The target is a putative lipoprotein from Cellvibrionales.

Target sequence, which may be one domain of the protein: MRKHRAITMLLAAISWSCSSQLHADCLAPDAVLKLDATYEEALRIGDVKLLDSLLAPEYSWVHNLASLTEDKTGLLARLQKPGEIPKARRSHDIRSHRLGDTVVLQGLSSVEKWNPDGKTYRTSRYQFMRTYVRVGETCQLLGVQTMKVWSSDGQ
Starting binder, a nanobody numbered sequentially along the chain: QVQLVESGGGSVQAGGSLRLSCAASGYTSSIYTVAWFRQAPGKGDERVAVILRRDGSTNYADSVKGRFTISQDNAKNTVYLQMNSLKPEDTALYYCASDDDDYDTGWYDNWGQGTQVTVSS

Co-folded model of the target and the binder:
């Protein structure tokens, strides 16, 4: 009787371990939101090394105007040119839609850019859709579409 | 797309003046800011002047303040850089860049190819 209970407790421990590993899904709700926040900050500071690892090879960003489509190579090259780091980038009001190994995040991105005085700033807000795909044990950003929906200067 | 083309570069003696132009074409109504950058031999890029289209507010690098003036003619979609009291250290490739909100990354979305300014002593 003691040996059978010890075997049963070991099988239960193994079962719990497998269940815990199944919860380490990079598309799980909290995980994908953290990944998206990492993407926003990498864009803000121009972290091309981090973006290179996060973006899918076929990554595409359709900007506010349809003629402004940007691929991974284009984005990484643009972020290496001279510029000013935006004061802030923040995704908010996010809804998540999942099908299998795909999550579409839909929300708002608020971007604060410094004015010439270096003391005041302007805000532009974009509605976005961002498509994350699980590939093996990692998740990659495949597609982004944004549309400007508001700005602090009325444009 | 926005295209930027610089003009007005050349050679002048120290103390001279030049006016550079940055002509914008394409979808220009979304441009918020235009900046002038320069790249001198052996140096990194320096933003020398910036103008906000909305209200004409400006900022200058300390190295050019009081000597350079940025201005705009929105009817012509053109931004100017008036360079007075030029010094040999102003010798550089000058190029303009623009920011519009149609891209939502970085400060600048479009760059011109530049115009050379050479100031001899």
């Amino acid at each position: 009787m003691r040996k059978h209970r010890a075997i049963t407790m070991l099988l239960a421990a193994i079962s719990w371990s497998c269940s815990s590993q199944l919860h380490a899904d990079c598309l799980a709700p909290d995980a994908v939101l953290k990944l998206d926040a990492t993407y926003e900050e990498a864009l803000r500071i121009g972290d091309v090394k981090l973006l290179d690892s996060l973006l899918a090879p076929e990554y595409s960003w359709v900007h506010n105007l349809a003629s402004l489509t940007e691929d991974k190579t284009g984005l990484l090259a643009r972020l290496q040119k001279p510029g000013e780091i935006p004061k802030a980038r923040r995704s908010h009001d996010i809804r998540s839609h999942r099908l299998g190994d795909t999550v579409v995040l839909q929300g708002l991105s608020s971007v604060e850019k410094w004015n010439p005085d270096g003391k005041t700033y302007r805000t532009s807000r974009y509605q976005f859709m961002r498509t994350y795909v699980r590939v093996g044990e990692t998740c990659q950003l495949l597609g982004v579409q944004t549309m400007k929906v508001w700005s602090s200067d009325g444009q | 797309q926005v295209q930027l083309v610089e003009s007005g570069g050349g050679s002048v003696q120290a103390g001279g003046s030049l006016r550079l132009s940055c002509a914008a074409s394409g979808y220009t109504s979304s441009i918020y800011t235009v900046a002038w950058f320069r790249q001198a031999p052996g140096k990194g890029d320096e933003r020398v002047a910036v103008i906000l289209r909305r209200d004409g507010s400006t900022n200058y690098a300390d190295s050019v303040k009081g000597r350079f003036t940025i201005s705009q003619d929105n009817a012509k979609n053109t931004v100017y850089l008036q360079m007075n009291s030029l010094k040999p250290e102003d010798t550089a490739l000058y190029y303009c860049a623009s920011d519009d909100d149609d891209y939502d990354t970085g400060w600048y979305d479009n760059w011109g190819q530049g115009t050379q300014v050479t100031v001899s002593s």

Every structure and outcome described here is computed, not measured: it is what a structure prediction model expects, and real binding may differ.

The first variant carries three swaps in CDR3, Asp104→Leu + Thr105→Ile + Tyr108→Ser. In the starting design, which is the first incumbent, Asp104 packs against the target's Trp61 and Tyr126, and its backbone hydrogen-bonds to Arg89. Thr105 packs on Trp61 and hydrogen-bonds to Arg78, while Tyr108 rests on Gly83. The variant scores far below the incumbent, which stays. The model cannot settle the binder in a trustworthy position, so there are no new contacts to read, and the share of each swap remains unknown.

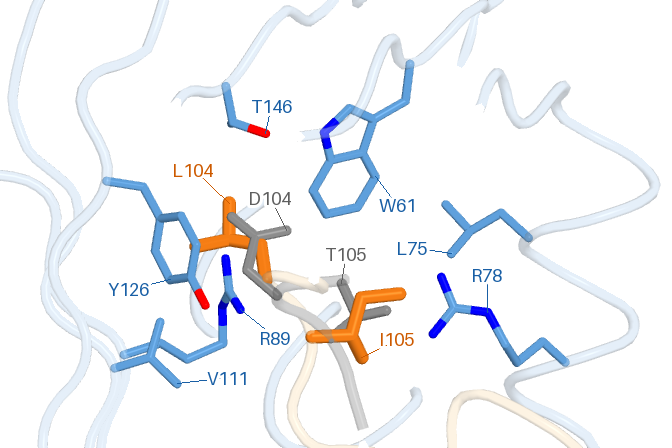
Binder swaps Thr105→Ile and Asp104→Leu, with the old side chains in gray, the new ones in orange and target residues, including Trp61, Arg78, Arg89 and Tyr126, in blue. These views use one predicted model apiece and draw its polar contacts as dashes; the text follows the consensus of the predictions, so the two can differ.

The next variant changes neighboring CDR3 residues: Asp102→Asn + Tyr103→Leu + Asp104→Ser. Asp102 hydrogen-bonds to the target's Asn64 and packs on Asn64 and Leu65; Tyr103 packs on His63, Leu68 and Arg78; Asp104 has the contacts already described. This variant scores above the incumbent and replaces it. Asn102 keeps its predecessor's contacts and adds a backbone-to-backbone hydrogen bond with Asn64. Leu103 keeps the packing, and its backbone now bonds to His63. Ser104 holds on to Arg89 and Tyr126 but leaves Trp61. Removing a negative charge from beside aromatic rings plausibly helps, though the three swaps are not separated.

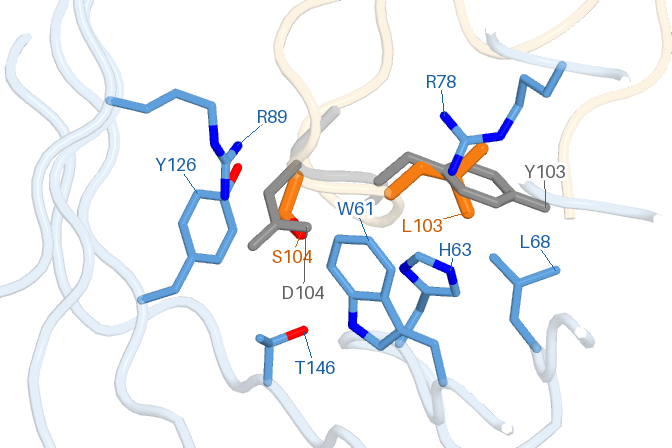
Binder swaps Asp104→Ser and Tyr103→Leu, near target residues His63, Leu68, Arg89 and Tyr126.

In CDR1, a single swap follows: Tyr32→Lys. Tyr32 packs on the target's Arg122 and Asp153 and hydrogen-bonds to Lys148 and Ser151. By the model, the variant is more likely to bind, and it becomes the incumbent. Yet Lys32 brings a like charge close to the target's Lys148, and elsewhere Asp101 loses a hydrogen bond to Tyr126 and Trp107 its packing on Pro86. The contacts do not explain this gain.

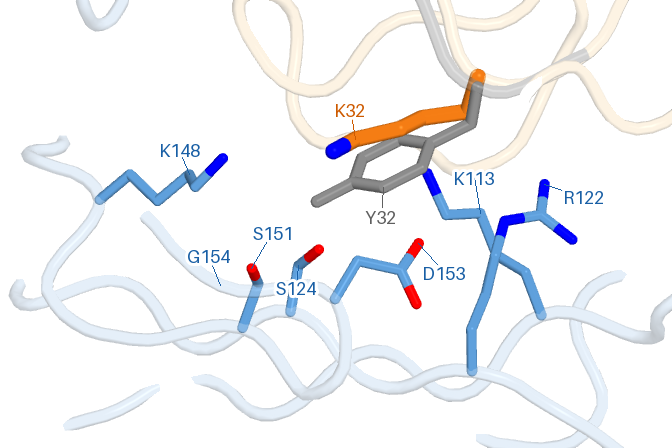
Binder swap Tyr32→Lys, near target residues Arg122, Lys148, Ser151 and Asp153.

Another single swap, Gly106→Arg, falls in CDR3, where the glycine only grazes the target's Glu84, Pro86, Val111 and Lys113. The variant scores below the incumbent and is set aside. Arg106 does find partners: its side chain hydrogen-bonds to the backbone of Leu79 and packs on Leu79 and Gly83, its backbone bonds to Lys113, and the binder's Trp107 also packs on Lys113. Nothing in these contacts accounts for the drop; a longer list of contacts is no guarantee of a better score.

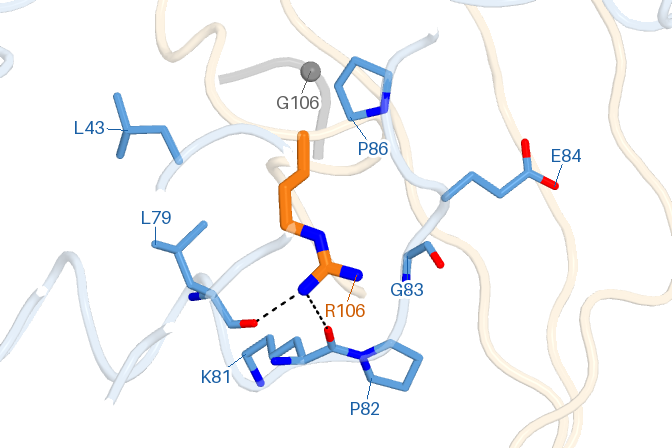
Binder swap Gly106→Arg, near target residues Leu79, Gly83, Glu84 and Pro86.

Next comes Ile51→Leu + Asp101→Gly + Tyr108→Trp. Ile51, in CDR2, has no steady contact. Asp101, in CDR3, forms salt bridges with the target's Lys113 and Lys148, packs on Lys148, hydrogen-bonds to Ser124 and makes a backbone bond to Tyr126. Tyr108 packs on Gly83. The trio is predicted to destabilize the complex severely, and the incumbent remains. Gly101 keeps only the backbone bond, Trp108 moves to Glu84, and Leu51 still touches nothing steadily. A likely factor is the loss of a negative charge facing two lysines, although the other swaps may contribute.

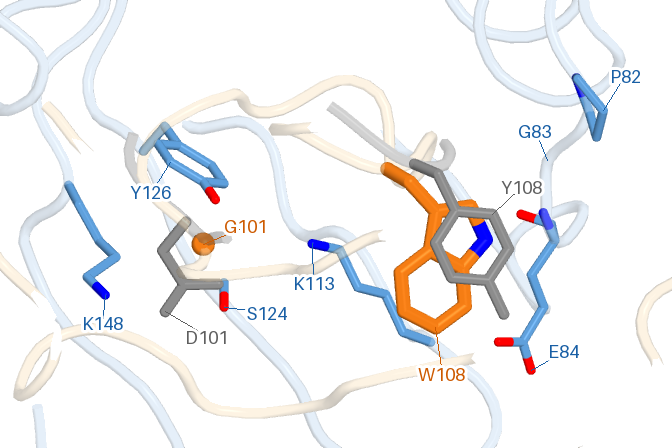
Binder swaps Asp101→Gly and Tyr108→Trp, near target residues Gly83, Glu84, Lys113 and Lys148.

A further variant joins two CDR2 swaps to one in CDR3: Ser57→Tyr + Thr58→Gln + Tyr108→Glu. Ser57 and Thr58 lightly brush the target's Pro116, and Tyr108 sits on Gly83. The result is less likely to bind, by the model, so the incumbent stands. Tyr57 now packs on Pro116 and Asp117, while Gln58 has no steady contact. Glu108 keeps Gly83, and its side chain hydrogen-bonds to the backbone of Glu84. Meanwhile Asp101 loses its salt bridge with Lys113. Placing one acid beside another, Glu108 near Glu84, may be part of the cost.

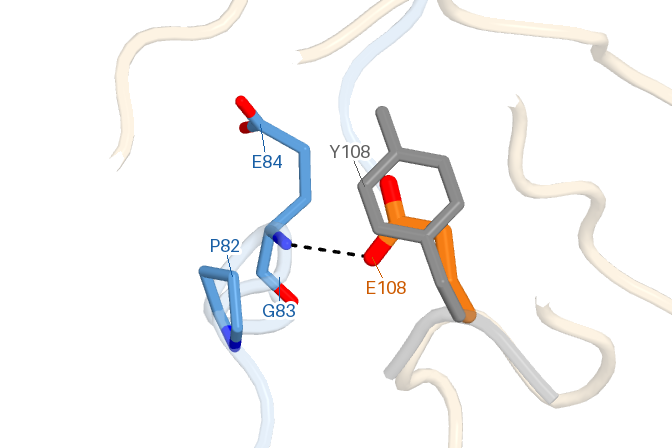
Binder swap Tyr108→Glu, near target residues Pro82, Gly83 and Glu84.

Ser104→Gly is tested alone. Ser104 packs on the target's Tyr126, and its backbone hydrogen-bonds to Arg89. The variant scores level with the incumbent, which is kept. Gly104 preserves the backbone bond but gives up the packing; Trp107 gains contact with Pro86 as Leu103 leaves Arg78. This position seems to depend little on the serine side chain.

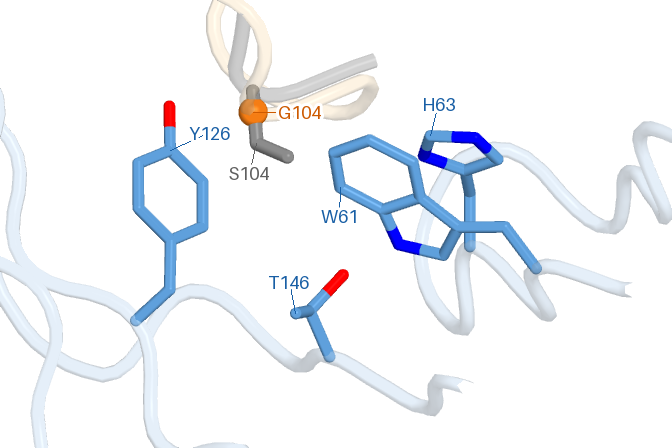
Binder swap Ser104→Gly, near target residues Trp61, His63, Tyr126 and Thr146.

Four swaps then arrive together: Thr33→Glu + Leu52→Phe + Ser104→Pro + Asp109→Asn. Thr33 grazes the target's Arg122, Leu52 packs on Pro116 and Arg122, Ser104 contacts Arg89 and Tyr126, and Asp109 forms a salt bridge with Arg78. The variant scores far below the incumbent and is dropped. Glu33 gains salt bridges with Lys113 and Arg122, Phe52 retains the leucine's contacts, and Pro104 packs on Trp61, His63 and Tyr126 while keeping the backbone bond. Asn109, however, only skims Arg78, and Asp101 loses its bridge to Lys113. Neutral asparagine cannot pair with arginine's charge, which may matter here, but the four effects are entangled.

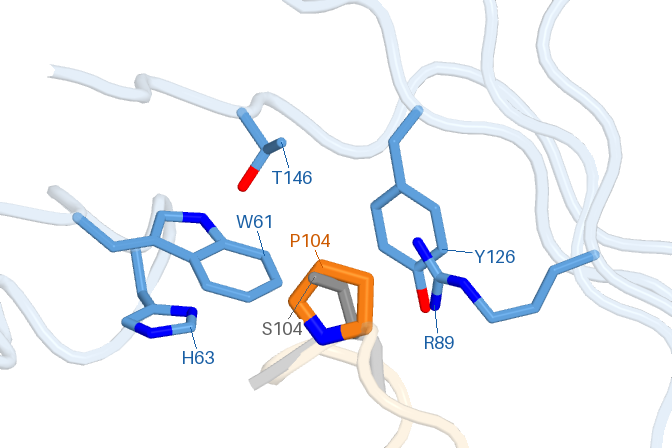
Binder swap Ser104→Pro, near target residues Trp61, His63, Arg89 and Tyr126.

Another group of four is Lys32→Trp + Asn102→Gln + Leu103→Trp + Thr105→Leu. Lys32 lies close to the target's Lys148; Asn102 bonds to His63 and Asn64 and packs on Leu65; Leu103 packs on His63 and Arg78, with a backbone bond to His63; Thr105 packs on Trp61 and Arg78 and hydrogen-bonds to Arg78. The variant's score matches the incumbent's, so nothing is carried forward. Trp32 packs on Arg122, Ser151 and Asp153, and Trp103 on His63, Leu68 and Glu70. Leu105 reaches Leu43, Trp61, Leu75, Arg78 and Leu79, but Gln102 makes only loose contact. Added hydrophobic packing may offset the lost polar contacts.

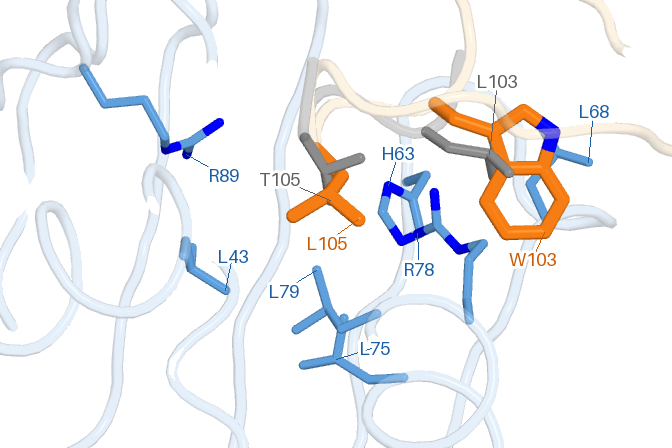
Binder swaps Thr105→Leu and Leu103→Trp, near target residues Leu43, His63, Leu68, Leu75 and Leu79.

CDR2 changes next, through Leu52→Arg alone. Leu52 packs on the target's Pro116 and Arg122. The swap leaves the score essentially unchanged, and the incumbent stays. Arg52 packs on Asn115 and Pro116 and forms a salt bridge with Asp153, while Lys32 hydrogen-bonds to the backbone of Gly154. The new charge pairing appears to compensate for the lost leucine packing without improving on it.

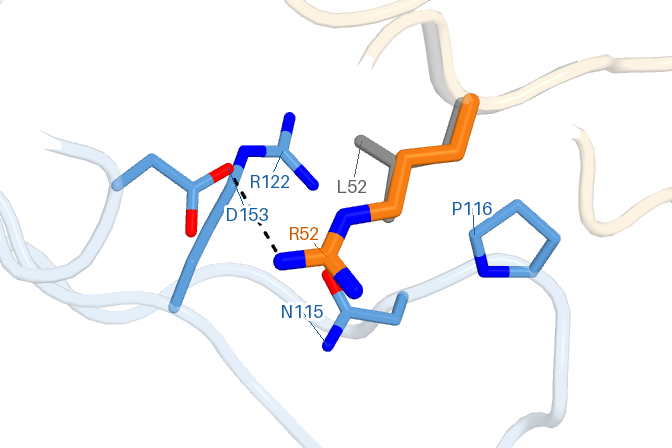
Binder swap Leu52→Arg, near target residues Asn115, Pro116, Arg122 and Asp153.

The following variant combines Arg54→Leu + Asn102→Leu + Tyr108→Ser. Arg54 packs on and forms a salt bridge with the target's Asp153; Asn102 bonds to His63 and Asn64 and packs on Leu65; Tyr108 packs on Gly83. Once more the score hardly moves, and the incumbent is retained. Leu54 and Ser108 make only slight contacts, whereas Leu102 packs on Leu65 and Leu68. Lys32 picks up a salt bridge with Asp153, which may cover for the charge lost at position 54.

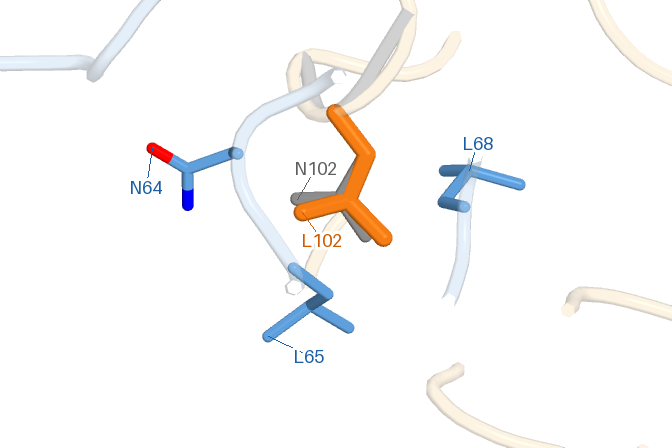
Binder swap Asn102→Leu, near target residues Asn64, Leu65 and Leu68.

Leu52→Trp + Asn59→Tyr + Trp107→Ile spans CDR2 and CDR3. Leu52 packs on the target's Pro116 and Arg122. Asn59 packs on Pro116 and hydrogen-bonds to its backbone. Trp107 bonds to the backbone of Leu43 and Arg44 and packs on Ile45, Gly46, Leu79, Pro82 and Gly83. The variant falls far below the incumbent, which stays. Trp52 packs on Asn115 and Pro116, Tyr59 keeps packing but loses the hydrogen bond, and Ile107 merely brushes its surroundings. Isoleucine is smaller and has no polar group in its side chain, a plausible reason for the weaker contacts there, though not proof that this swap dominates.

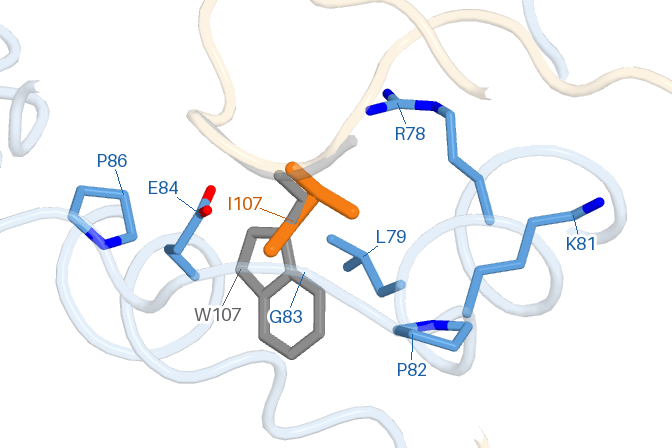
Binder swap Trp107→Ile, near target residues Leu79, Lys81, Pro82, Gly83 and Glu84.

Next is Tyr27→Ile + Ser104→Met + Gly106→Arg + Asp109→Val. Tyr27 has no steady contact; Ser104 holds the target's Arg89 and Tyr126; Gly106 has only light contacts; Asp109 is salt-bridged to Arg78. The variant is predicted to destabilize the complex, so the incumbent persists. Met104 packs on Trp61, Tyr126 and Thr146, and Arg106 bonds to the backbone of Leu79 and Gly83. Val109 packs on Arg78 but cannot pair with its charge, and Asp99 loses a salt bridge with Lys113. These electrostatic losses may outweigh the added packing.

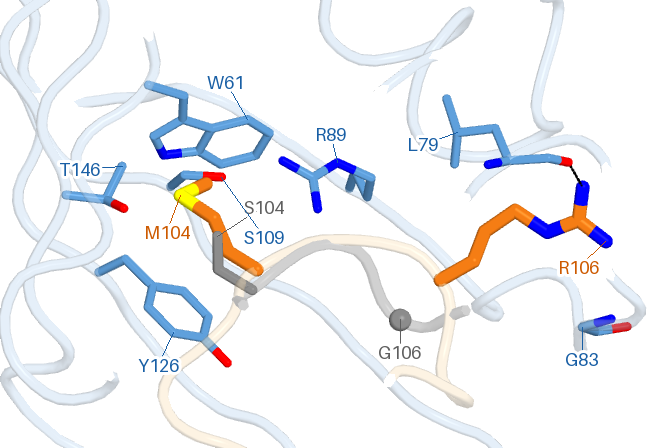
Binder swaps Ser104→Met and Gly106→Arg, near target residues Trp61, Leu79, Gly83, Tyr126 and Thr146.

The variant after that carries Ile31→Thr + Leu52→Arg + Asp101→Glu + Gly106→Arg. Ile31 has no steady contact, Leu52 packs on the target's Pro116 and Arg122, Asp101 engages Lys113, Ser124, Tyr126 and Lys148, and Gly106 touches its neighbors lightly. It scores above the incumbent and takes its place. Glu101 keeps the salt bridge with Lys148 and gains a hydrogen bond to Ser151, but gives up Lys113. Arg52 pairs with Asp153, Arg106 bonds to the backbone of Leu79, and Thr31 remains without steady contact. Glutamate's longer acidic side chain may help, but the gain belongs to the set: Leu52→Arg alone is neutral and Gly106→Arg alone unfavorable in the earlier incumbent.

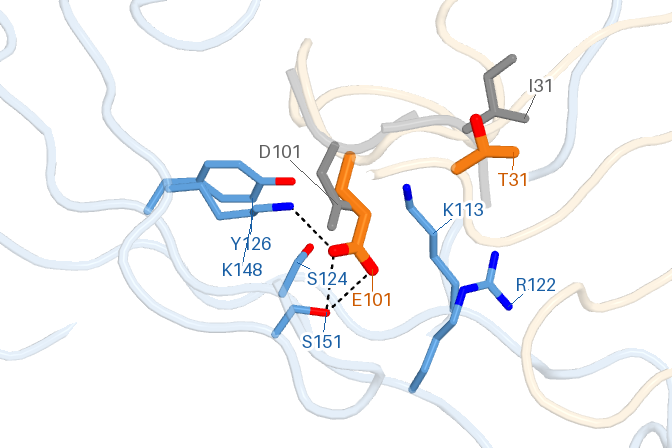
Binder swaps Asp101→Glu and Ile31→Thr, near target residues Lys113, Ser124, Lys148 and Ser151.

Leu103→Phe is then made in this new incumbent, where Leu103 packs on the target's His63 and Arg78. The variant scores below the incumbent, which remains. Phe103 keeps both contacts and adds Leu68 and a backbone hydrogen bond to His63. At the same time, Asp99 loses its packing and salt bridge with Lys113. That loss may outweigh the extra aromatic packing.

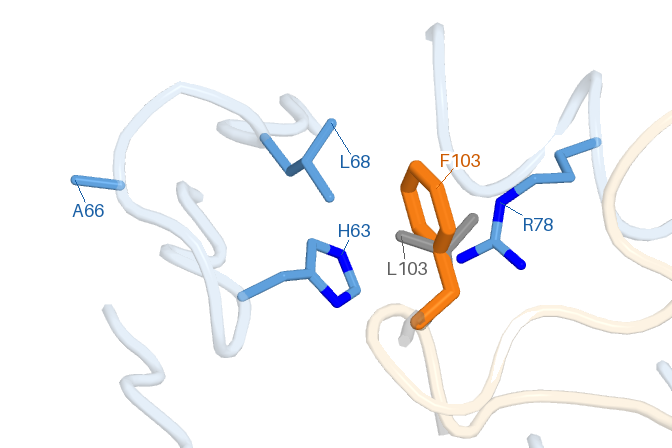
Binder swap Leu103→Phe, near target residues His63, Ala66, Leu68 and Arg78.

The best design overall is therefore the variant that introduces Glu101 together with Thr31, Arg52 and Arg106, built on the earlier Lys32, Asn102, Leu103 and Ser104. It scores far above the starting design.

Final binder sequence: QVQLVESGGGSVQAGGSLRLSCAASGYTSSTKTVAWFRQAPGKGDERVAVIRRRDGSTNYADSVKGRFTISQDNAKNTVYLQMNSLKPEDTALYYCASDDENLSTRWYDNWGQGTQVTVSS

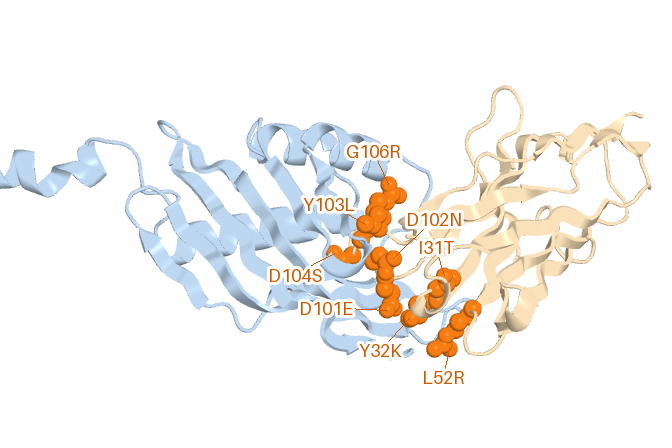
The whole final complex, with the target in pale blue, the binder in pale orange and the side chains that differ from the start as orange spheres.

What this target wants, as far as the predictions favor anything, is a CDR3 that combines acids with well-chosen packing. Position 101 favors an acid facing the target's Lys148: aspartate and glutamate both appear in incumbents, while glycine appears only in a much poorer combination. Asp99, facing Lys113 and Arg122, and Asp109, facing Arg78, also look worth keeping, though Asp99 is never swapped and Asp109 only alongside other residues.

Position 103 favors a compact hydrophobic side chain; leucine outscores phenylalanine in the direct comparison, though tryptophan is tolerated in one combination. At 104, a small residue suffices, since serine and glycine score alike and the backbone bond to Arg89 survives both. Bulkier choices there appear only in poorer combinations. Position 107 favors a large aromatic such as tryptophan, with the caution that isoleucine is never tested alone. Position 102 is more forgiving.

Around the target's Asp153, positive side chains at 32, 52 and 54 suit the local charge, but only Lys32 improves the score by itself, and Arg54 can be lost in one combination without penalty. Arg106 depends on its context. The main things to avoid are giving up acids that face the target's lysines and arginines, and adding bulk or contacts on the assumption that more must be better.